Interviewer: The target is an Activator of Hsp90 ATPase homologue 1/2-like C-terminal domain-containing protein from Actinomycetes: MPSTRVRRTLRAPRERVFRALTDPEAIATWRVPSGMAGAVHEYDARVGGRFRVSLTYDSPDRTGKSGAHTDTYHGYFAQIVPNERVVEVLEFETDDPTMRGEMTMSITLRNTDGGTALTAEHSGLPPGVDPVDNELGWNEALDRLALLVENP

The starting design is a 68-residue minibinder: SQDAAELAMLARVAMMLYAMIRGVERRKERRKEEGKEDKEEDEKDDRRIRFLRRMLRRALGAMRELMQ

Co-folded model of the target and the binder:
């Protein structure tokens, strides 16, 4: 079963790690273009709660497409412990069969001496994503998170 | 709070998307480094990267709206 599990001890309290995970500017190193709007169609942050999110493009740079400029994913929360653990099941709504299928993502934050132990587990990877490469990607994402939360 | 939980969910999805993008990019880089470039596989990976980047933009946009 294709999965990725990474662990990182961060020299920062859980609250700071949590804020960094929720602050769009902390994620700005992913270079998101301006002028894009998202829409949350369904969101229920309870165990078994569902979510569905779409992106609507209204920029004139997108030409020739009729109807929906929509990229959508949906899922549900399997477990929620605020600031400590969230388990989510999600899948992309896509016509690319190598990117379809349910994925499960789990993030756990625990207090440790000197900071926070973060465990990320990403399973059910679609065929278009290699688990070893995905692990490298997660480690890079966590390197950037560490720089943000540990940088005095 | 429910806003904090929503933001945390979106941030986790954004991190996941970033990781997947980097994984596919690294795969392309590895093929080039090993002298195994493959135009067809590169084109498939480029499409995957474009799709994942669109989804990342969605997650970040939704986060921005929640913070207004």
């Amino acid at each position: 079963m294709p999965s990725t599990r990474v662990r990182r001890t961060l020299r920062a309290p859980r609250e700071r790690v949590f804020r960094a995970l929720t602050d769009p500017e902390a994620i700005a190193t992913w270079r998101v273009p301006s002028g894009m709007a998202g829409a949350v169609h369904e969101y229920d942050a309870r165990v078994g709660g569902r979510f569905r999110v779409s992106l609507t493009y209204d920029s004139p740079d997108r030409t020739g497409k009729s109807g929906a400029h929509t990229d959508t994913y949906h899922g549900y929360f399997a477990q929620i412990v605020p600031n400590e653990r969230v388990v989510e099941v999600l899948e992309f709504e896509t016509d690319d069969p190598t990117m379809r299928g349910e994925m499960t993502m789990s993030i756990t934050l625990r207090n440790t001496d000197g900071g926070t132990a973060l465990t990320a587990e990403h399973s059910g990877l679609p065929p278009g994503v290699d688990p070893v490469d995905n692990e490298l990607g997660w480690n890079e994402a966590l390197d950037r998170l560490a720089l943000l939360v540990e940088n005095p | 709070s429910q806003d904090a939980a929503e933001l945390a969910m979106l941030a986790r999805v954004a991190m996941m998307l970033y990781a997947m993008i980097r994984g596919v990019e690294r795969r392309k880089e590895r093929r080039k480094e090993e002298g195994k470039e493959d135009k067809e596989e590169d084109e498939k990976d480029d499409r995957r990267i474009r799709f994942l980047r669109r989804m990342l933009r969605r997650a970040l946009g939704a986060m921005r709206e929640l913070m207004q």

Where does it sit?

Designer: Its two helices lie against the target's strands, helices and loops, at a largely hydrophobic site with several acidic residues. All structures and outcomes here are computed, with no measurements behind them.

Interviewer: Briefly, what do the binder replacements R to Y at position 30 and A to V at position 59 do to binding?

Designer: No real effect is predicted. Binder R30 forms a salt bridge with target D133, whereas tyrosine finds no steady partner. Valine at 59 only grazes target L55 and Y73. Binder R58 gains a salt bridge with target D71, which may offset the loss. The start remains the working design.

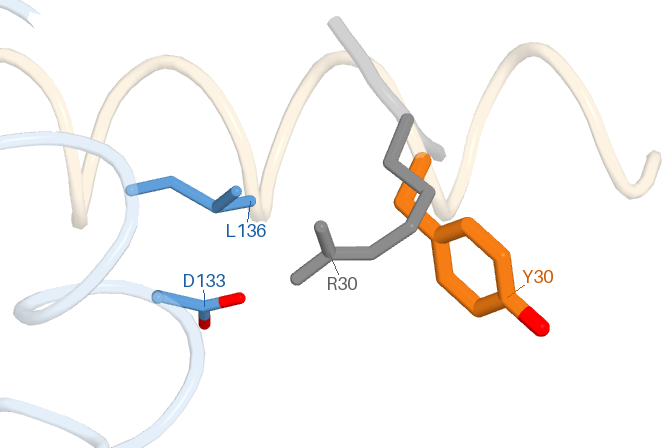
R to Y at position 30 near target D133 and L136, with the old side chain gray, the new one orange and target residues blue. The close-ups each come from a single predicted structure, whose polar contacts are dashed; the discussion ignores those that don't recur across predictions.

Interviewer: Do E to L at position 6 and A to M at position 62 make it bind better?

Designer: No, predicted binding stays about the same. Leucine keeps glutamate's packing and backbone hydrogen bond with target Y43. Methionine rests against target G38 and V53, where alanine made little contact, but this brings no clear gain. Neither is kept.

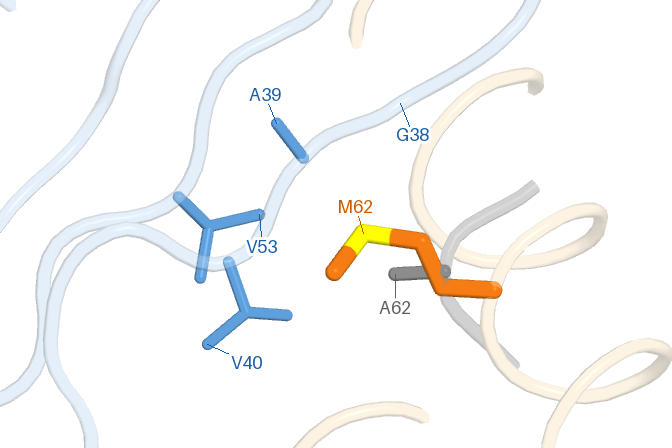
A to M at position 62, with target G38, V40 and V53.

Interviewer: Would E to L at position 6 with A to F at position 62 make the binder better?

Designer: Probably, yes: predicted binding improves. Phenylalanine spreads across target G38, V40, V53 and L55, and leucine now also reaches V40. Only position 62 differs from the previous mutant, suggesting that the broad ring fills this patch better than methionine. This becomes the working design.

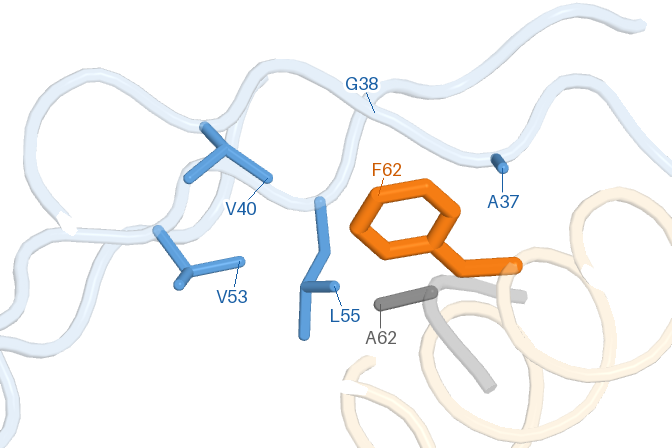
A to F at position 62, with target G38, V40, V53 and L55.

Interviewer: Do A to Y at position 8 and A to D at position 59 weaken the interaction?

Designer: No, the modelled interaction is essentially unaffected. Both alanines hardly reach the target. Tyrosine settles against target F18 and T22, and aspartate hydrogen-bonds to target Y73, but binder M9 loses its packing with Y73. Gains and losses may cancel, and the working design stands.

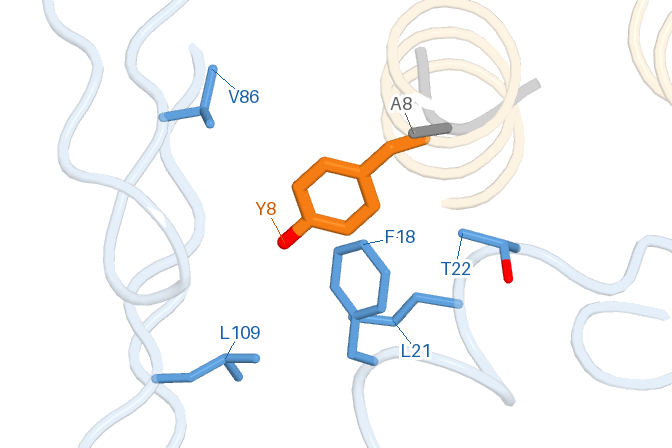
A to Y at position 8, with target F18, L21 and T22.

Interviewer: What about Y to Q at position 18 and F to R at position 51?

Designer: They impair predicted binding. Binder Y18 lies against target E140, A141 and R144, which glutamine trades for a hydrogen bond to the backbone of target I27. Binder F51 nestles against target F92, T94 and M99, while arginine only skims that area. Lost aromatic packing is a likely cause, at either position or both. Neither is kept.

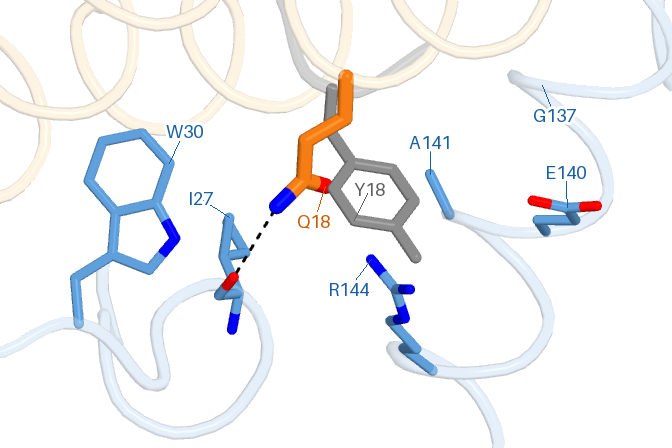
Y to Q at position 18, with target I27, E140, A141 and R144.

Interviewer: Does it bind better with R to M at position 12 and F to P at position 51?

Designer: No, it is predicted to bind worse. Methionine keeps contact with target V86 and I107 but cannot reproduce arginine's salt bridge with target E88. Proline gives up the ring's packing against target F92, T94 and M99, and may distort the second helix. Either could be responsible, and both are dropped.

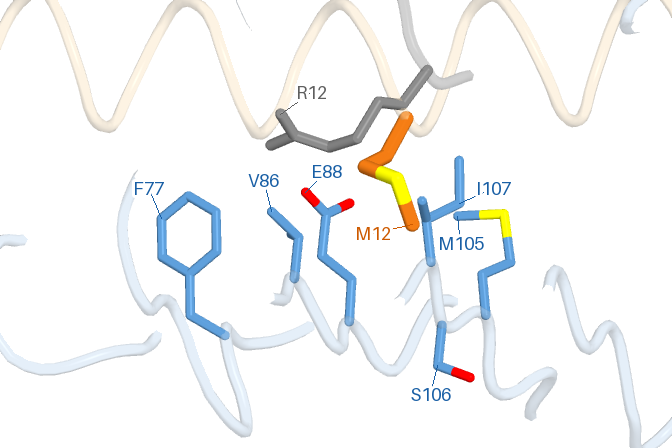
R to M at position 12, with target V86, E88, M105 and I107.

Interviewer: Would M to H at position 9 and V to I at position 24 make the binder better?

Designer: Probably, yes: the computed interface is better. Histidine retains methionine's packing against target Y43, F51, Y73 and F77, and adds hydrogen bonds to target Y73 and E88. Position 24 just brushes target G128 either way. The contacts point to histidine suiting this aromatic but partly polar pocket, though it isn't tested alone. Both join the working design.

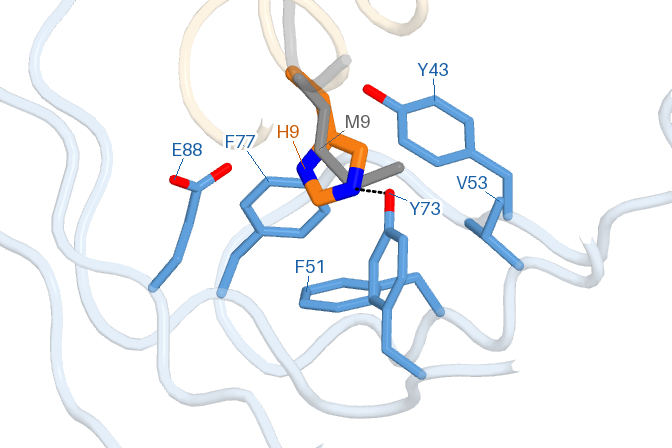
M to H at position 9, with target Y43, F51, Y73 and E88.

Interviewer: Do M to Y at position 15 and M to R at position 20 weaken the interaction?

Designer: Yes, the prediction is far worse, and the binder can no longer be placed reliably. In the working design, M15 contacts target L21, W138 and L145, and binder M20 contacts target F92, M103 and H122. Added bulk or charge plausibly disrupts these mostly nonpolar patches, but there are no trustworthy new contacts to check. Neither is kept.

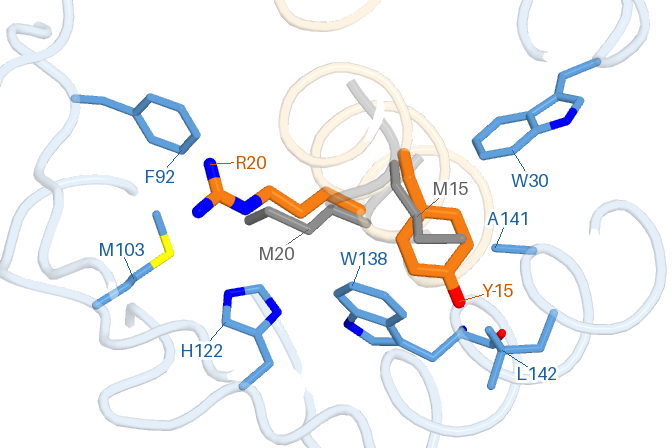
M to Y at position 15 and M to R at position 20, laid onto the earlier design's pose, with target F92, M103, H122 and W138.

Interviewer: Briefly, H to Q at position 9 and Y to H at position 18?

Designer: Little effect on predicted binding. Glutamine preserves the hydrogen bonds to target Y73 and E88. Histidine at 18 swaps tyrosine's packing for contact with target W30 and G137 and a hydrogen bond to target E140. Both seem workable substitutes, but the working design stays.

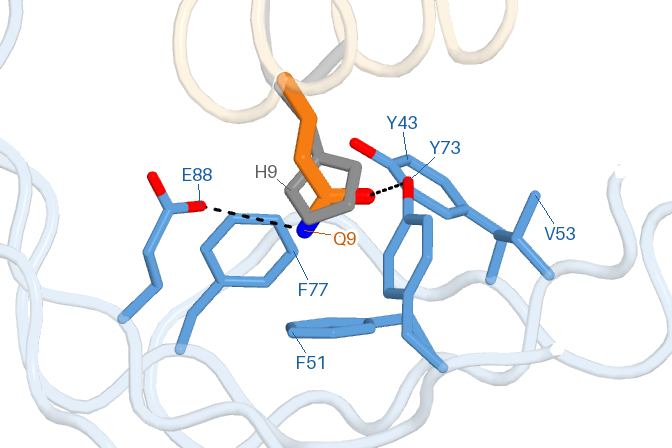
H to Q at position 9, with target Y43, Y73 and E88.

Interviewer: Do G to S at position 23 and R to P at position 54 make it bind better?

Designer: No, modelled binding is worse. Serine reaches further than glycine, hydrogen-bonding to the backbone of target D130. Proline touches target Y57 but removes arginine's salt bridge with target D71, and lacks the backbone NH a helix uses. Those costs may dominate, though serine could contribute. Both are dropped.

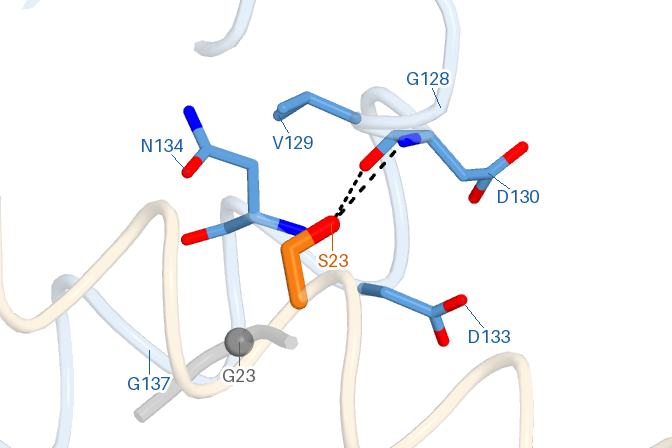
G to S at position 23, with target D130, D133 and N134.

Interviewer: Would A to N at position 5 and F to I at position 62 improve the binder?

Designer: Probably not; the prediction looks unchanged. Asparagine keeps the hydrogen bond to target Y43, which runs through the backbone. Isoleucine sits against target G38 and V40, where phenylalanine leans on L55, so the patch apparently accepts another hydrophobic shape. Neither is carried forward.

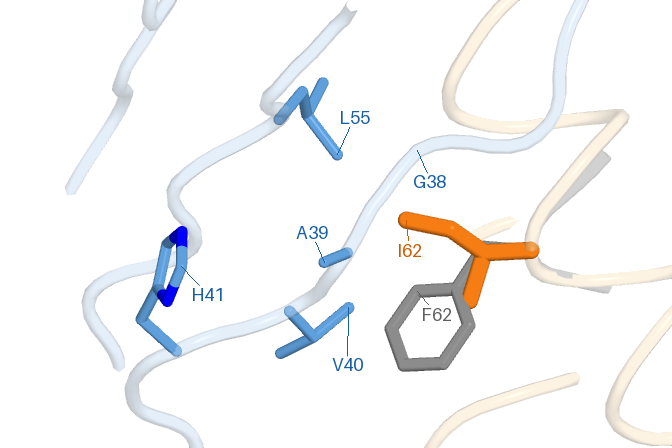
F to I at position 62, with target G38, V40 and L55.

Interviewer: Does R to M at both positions 12 and 54 weaken the interaction?

Designer: Yes, it is predicted to weaken it greatly. The methionines still make contact, at 12 with target V86 and E88 and at 54 with target Y57, but the salt bridges to target E88 and D71 are gone. Packing apparently cannot replace charge pairing here, though each bridge's share is unknown. The arginines stay.

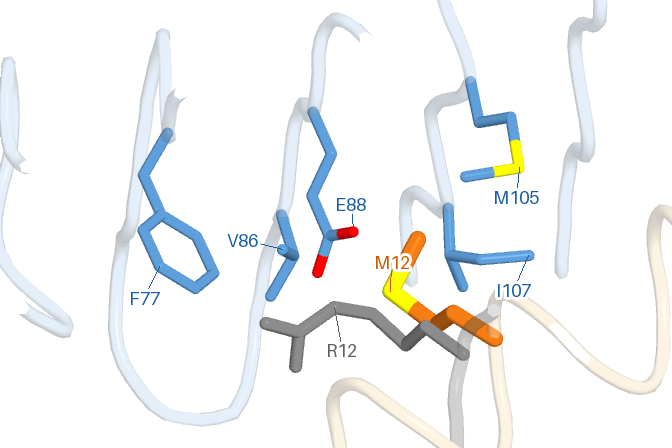
R to M at position 12, with target V86 and E88.

Interviewer: What do Y to F at position 18 and F to L at position 62 do to binding?

Designer: Essentially nothing, by the prediction. Phenylalanine keeps tyrosine's contacts with target E140, A141 and R144 and adds W30, so the hydroxyl looks dispensable. Leucine shifts the contact at 62 from target L55 to G38. The working design is unchanged.

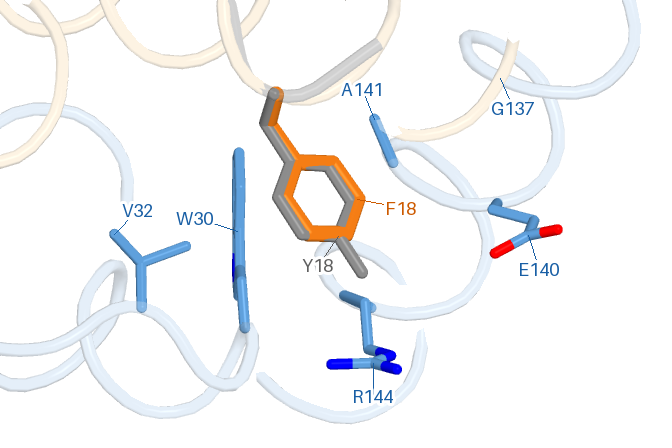
Y to F at position 18, with target W30, E140, A141 and R144.

Interviewer: Does it bind better with M to A at position 20 and L to F at position 52?

Designer: No, it is expected to bind far worse. Alanine loses methionine's contacts with target F92, M103 and H122, while phenylalanine at 52 meets target F92 and M99 just as leucine does. An emptied pocket at 20 is the likelier cause, though crowding by the new ring is possible. Neither is kept.

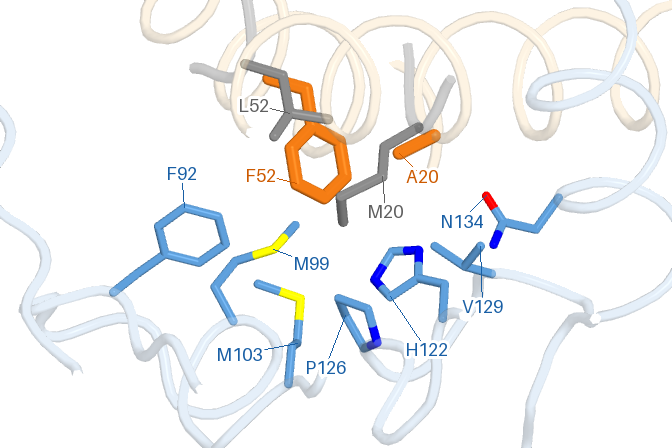
M to A at position 20 and L to F at position 52, with target F92, M99, M103 and H122.

Interviewer: Would R to G at position 58 and M to H at position 63 make the binder better?

Designer: Probably, yes: predicted binding goes up. Histidine trades methionine's contact with target I27 for packing against target P24 and a hydrogen bond to the backbone of target T22, which may account for the gain. Glycine gives up arginine's salt bridge with target D71 and most contact with L55 and Y57, so the contacts explain no benefit there. Both enter the working design.

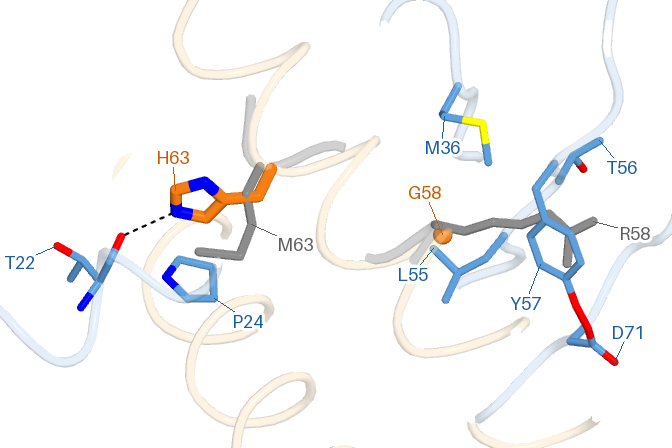
R to G at position 58 and M to H at position 63, with target T22, P24, L55 and D71.

Interviewer: Do H to Q at position 9 and G to A at position 58 weaken the interaction?

Designer: No, the computed interaction is about the same. Glutamine again hydrogen-bonds to target Y73 and E88, and now also Y43. Alanine meets target L55, which glycine scarcely reaches. Binder A5 and L6 lose some contacts, perhaps offsetting these gains. Neither replacement is kept.

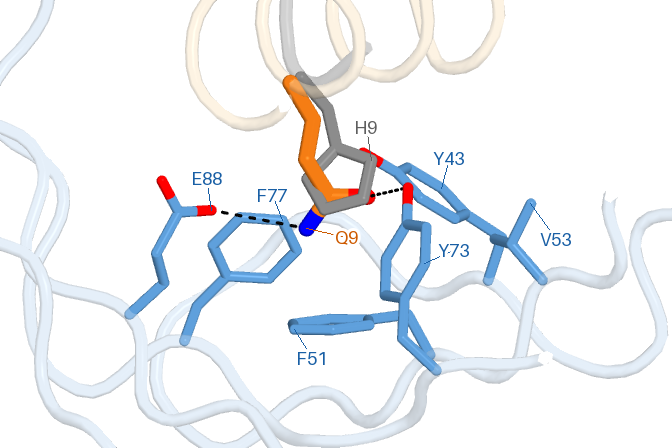
H to Q at position 9, with target Y43, F51, Y73 and E88.

Interviewer: Which design ranks best overall?

Designer: The one carrying L6, H9, I24, G58, F62 and H63. Its interface is confidently predicted and ranks far above the start: SQDAALLAHLARVAMMLYAMIRGIERRKERRKEEGKEDKEEDEKDDRRIRFLRRMLRGALGFHRELMQ

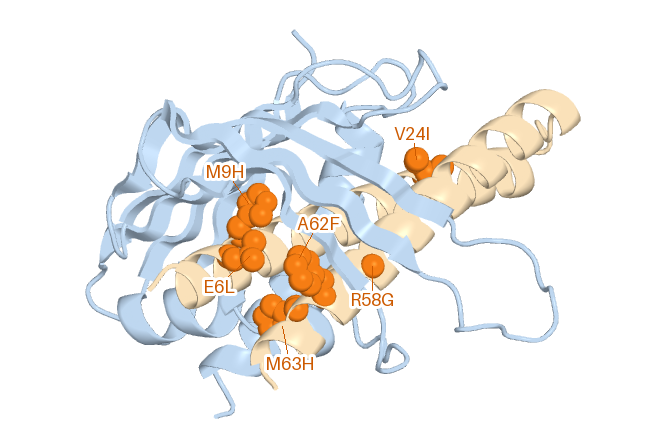
The final complex, with the target pale blue, the binder pale orange and side chains that differ from the start as orange spheres.

Interviewer: So what does this target want from a binder?

Designer: The predictions favor a hydrophobic core, with binder M15, M16 and M20 against the surface around target F92, M103 and W138. They favor rings at binder positions 18 and 51, and a sizeable hydrophobic residue at 62, where phenylalanine beats methionine, and leucine and isoleucine appear tolerated.

They also favor matched polar partners: binder R12 and R54 for target E88 and D71, histidine or glutamine at binder position 9 for target Y73 and E88, and possibly binder H63 for the backbone of target T22. Not every salt bridge looks necessary, since binder R30 and R58 can be replaced without a net penalty.

They disfavor mutants that neutralize binder 12 and 54, shrink or charge 20, strip the rings from 18 and 51, or put proline in the second helix. Those replacements come in pairs, so blaming any single one remains an inference.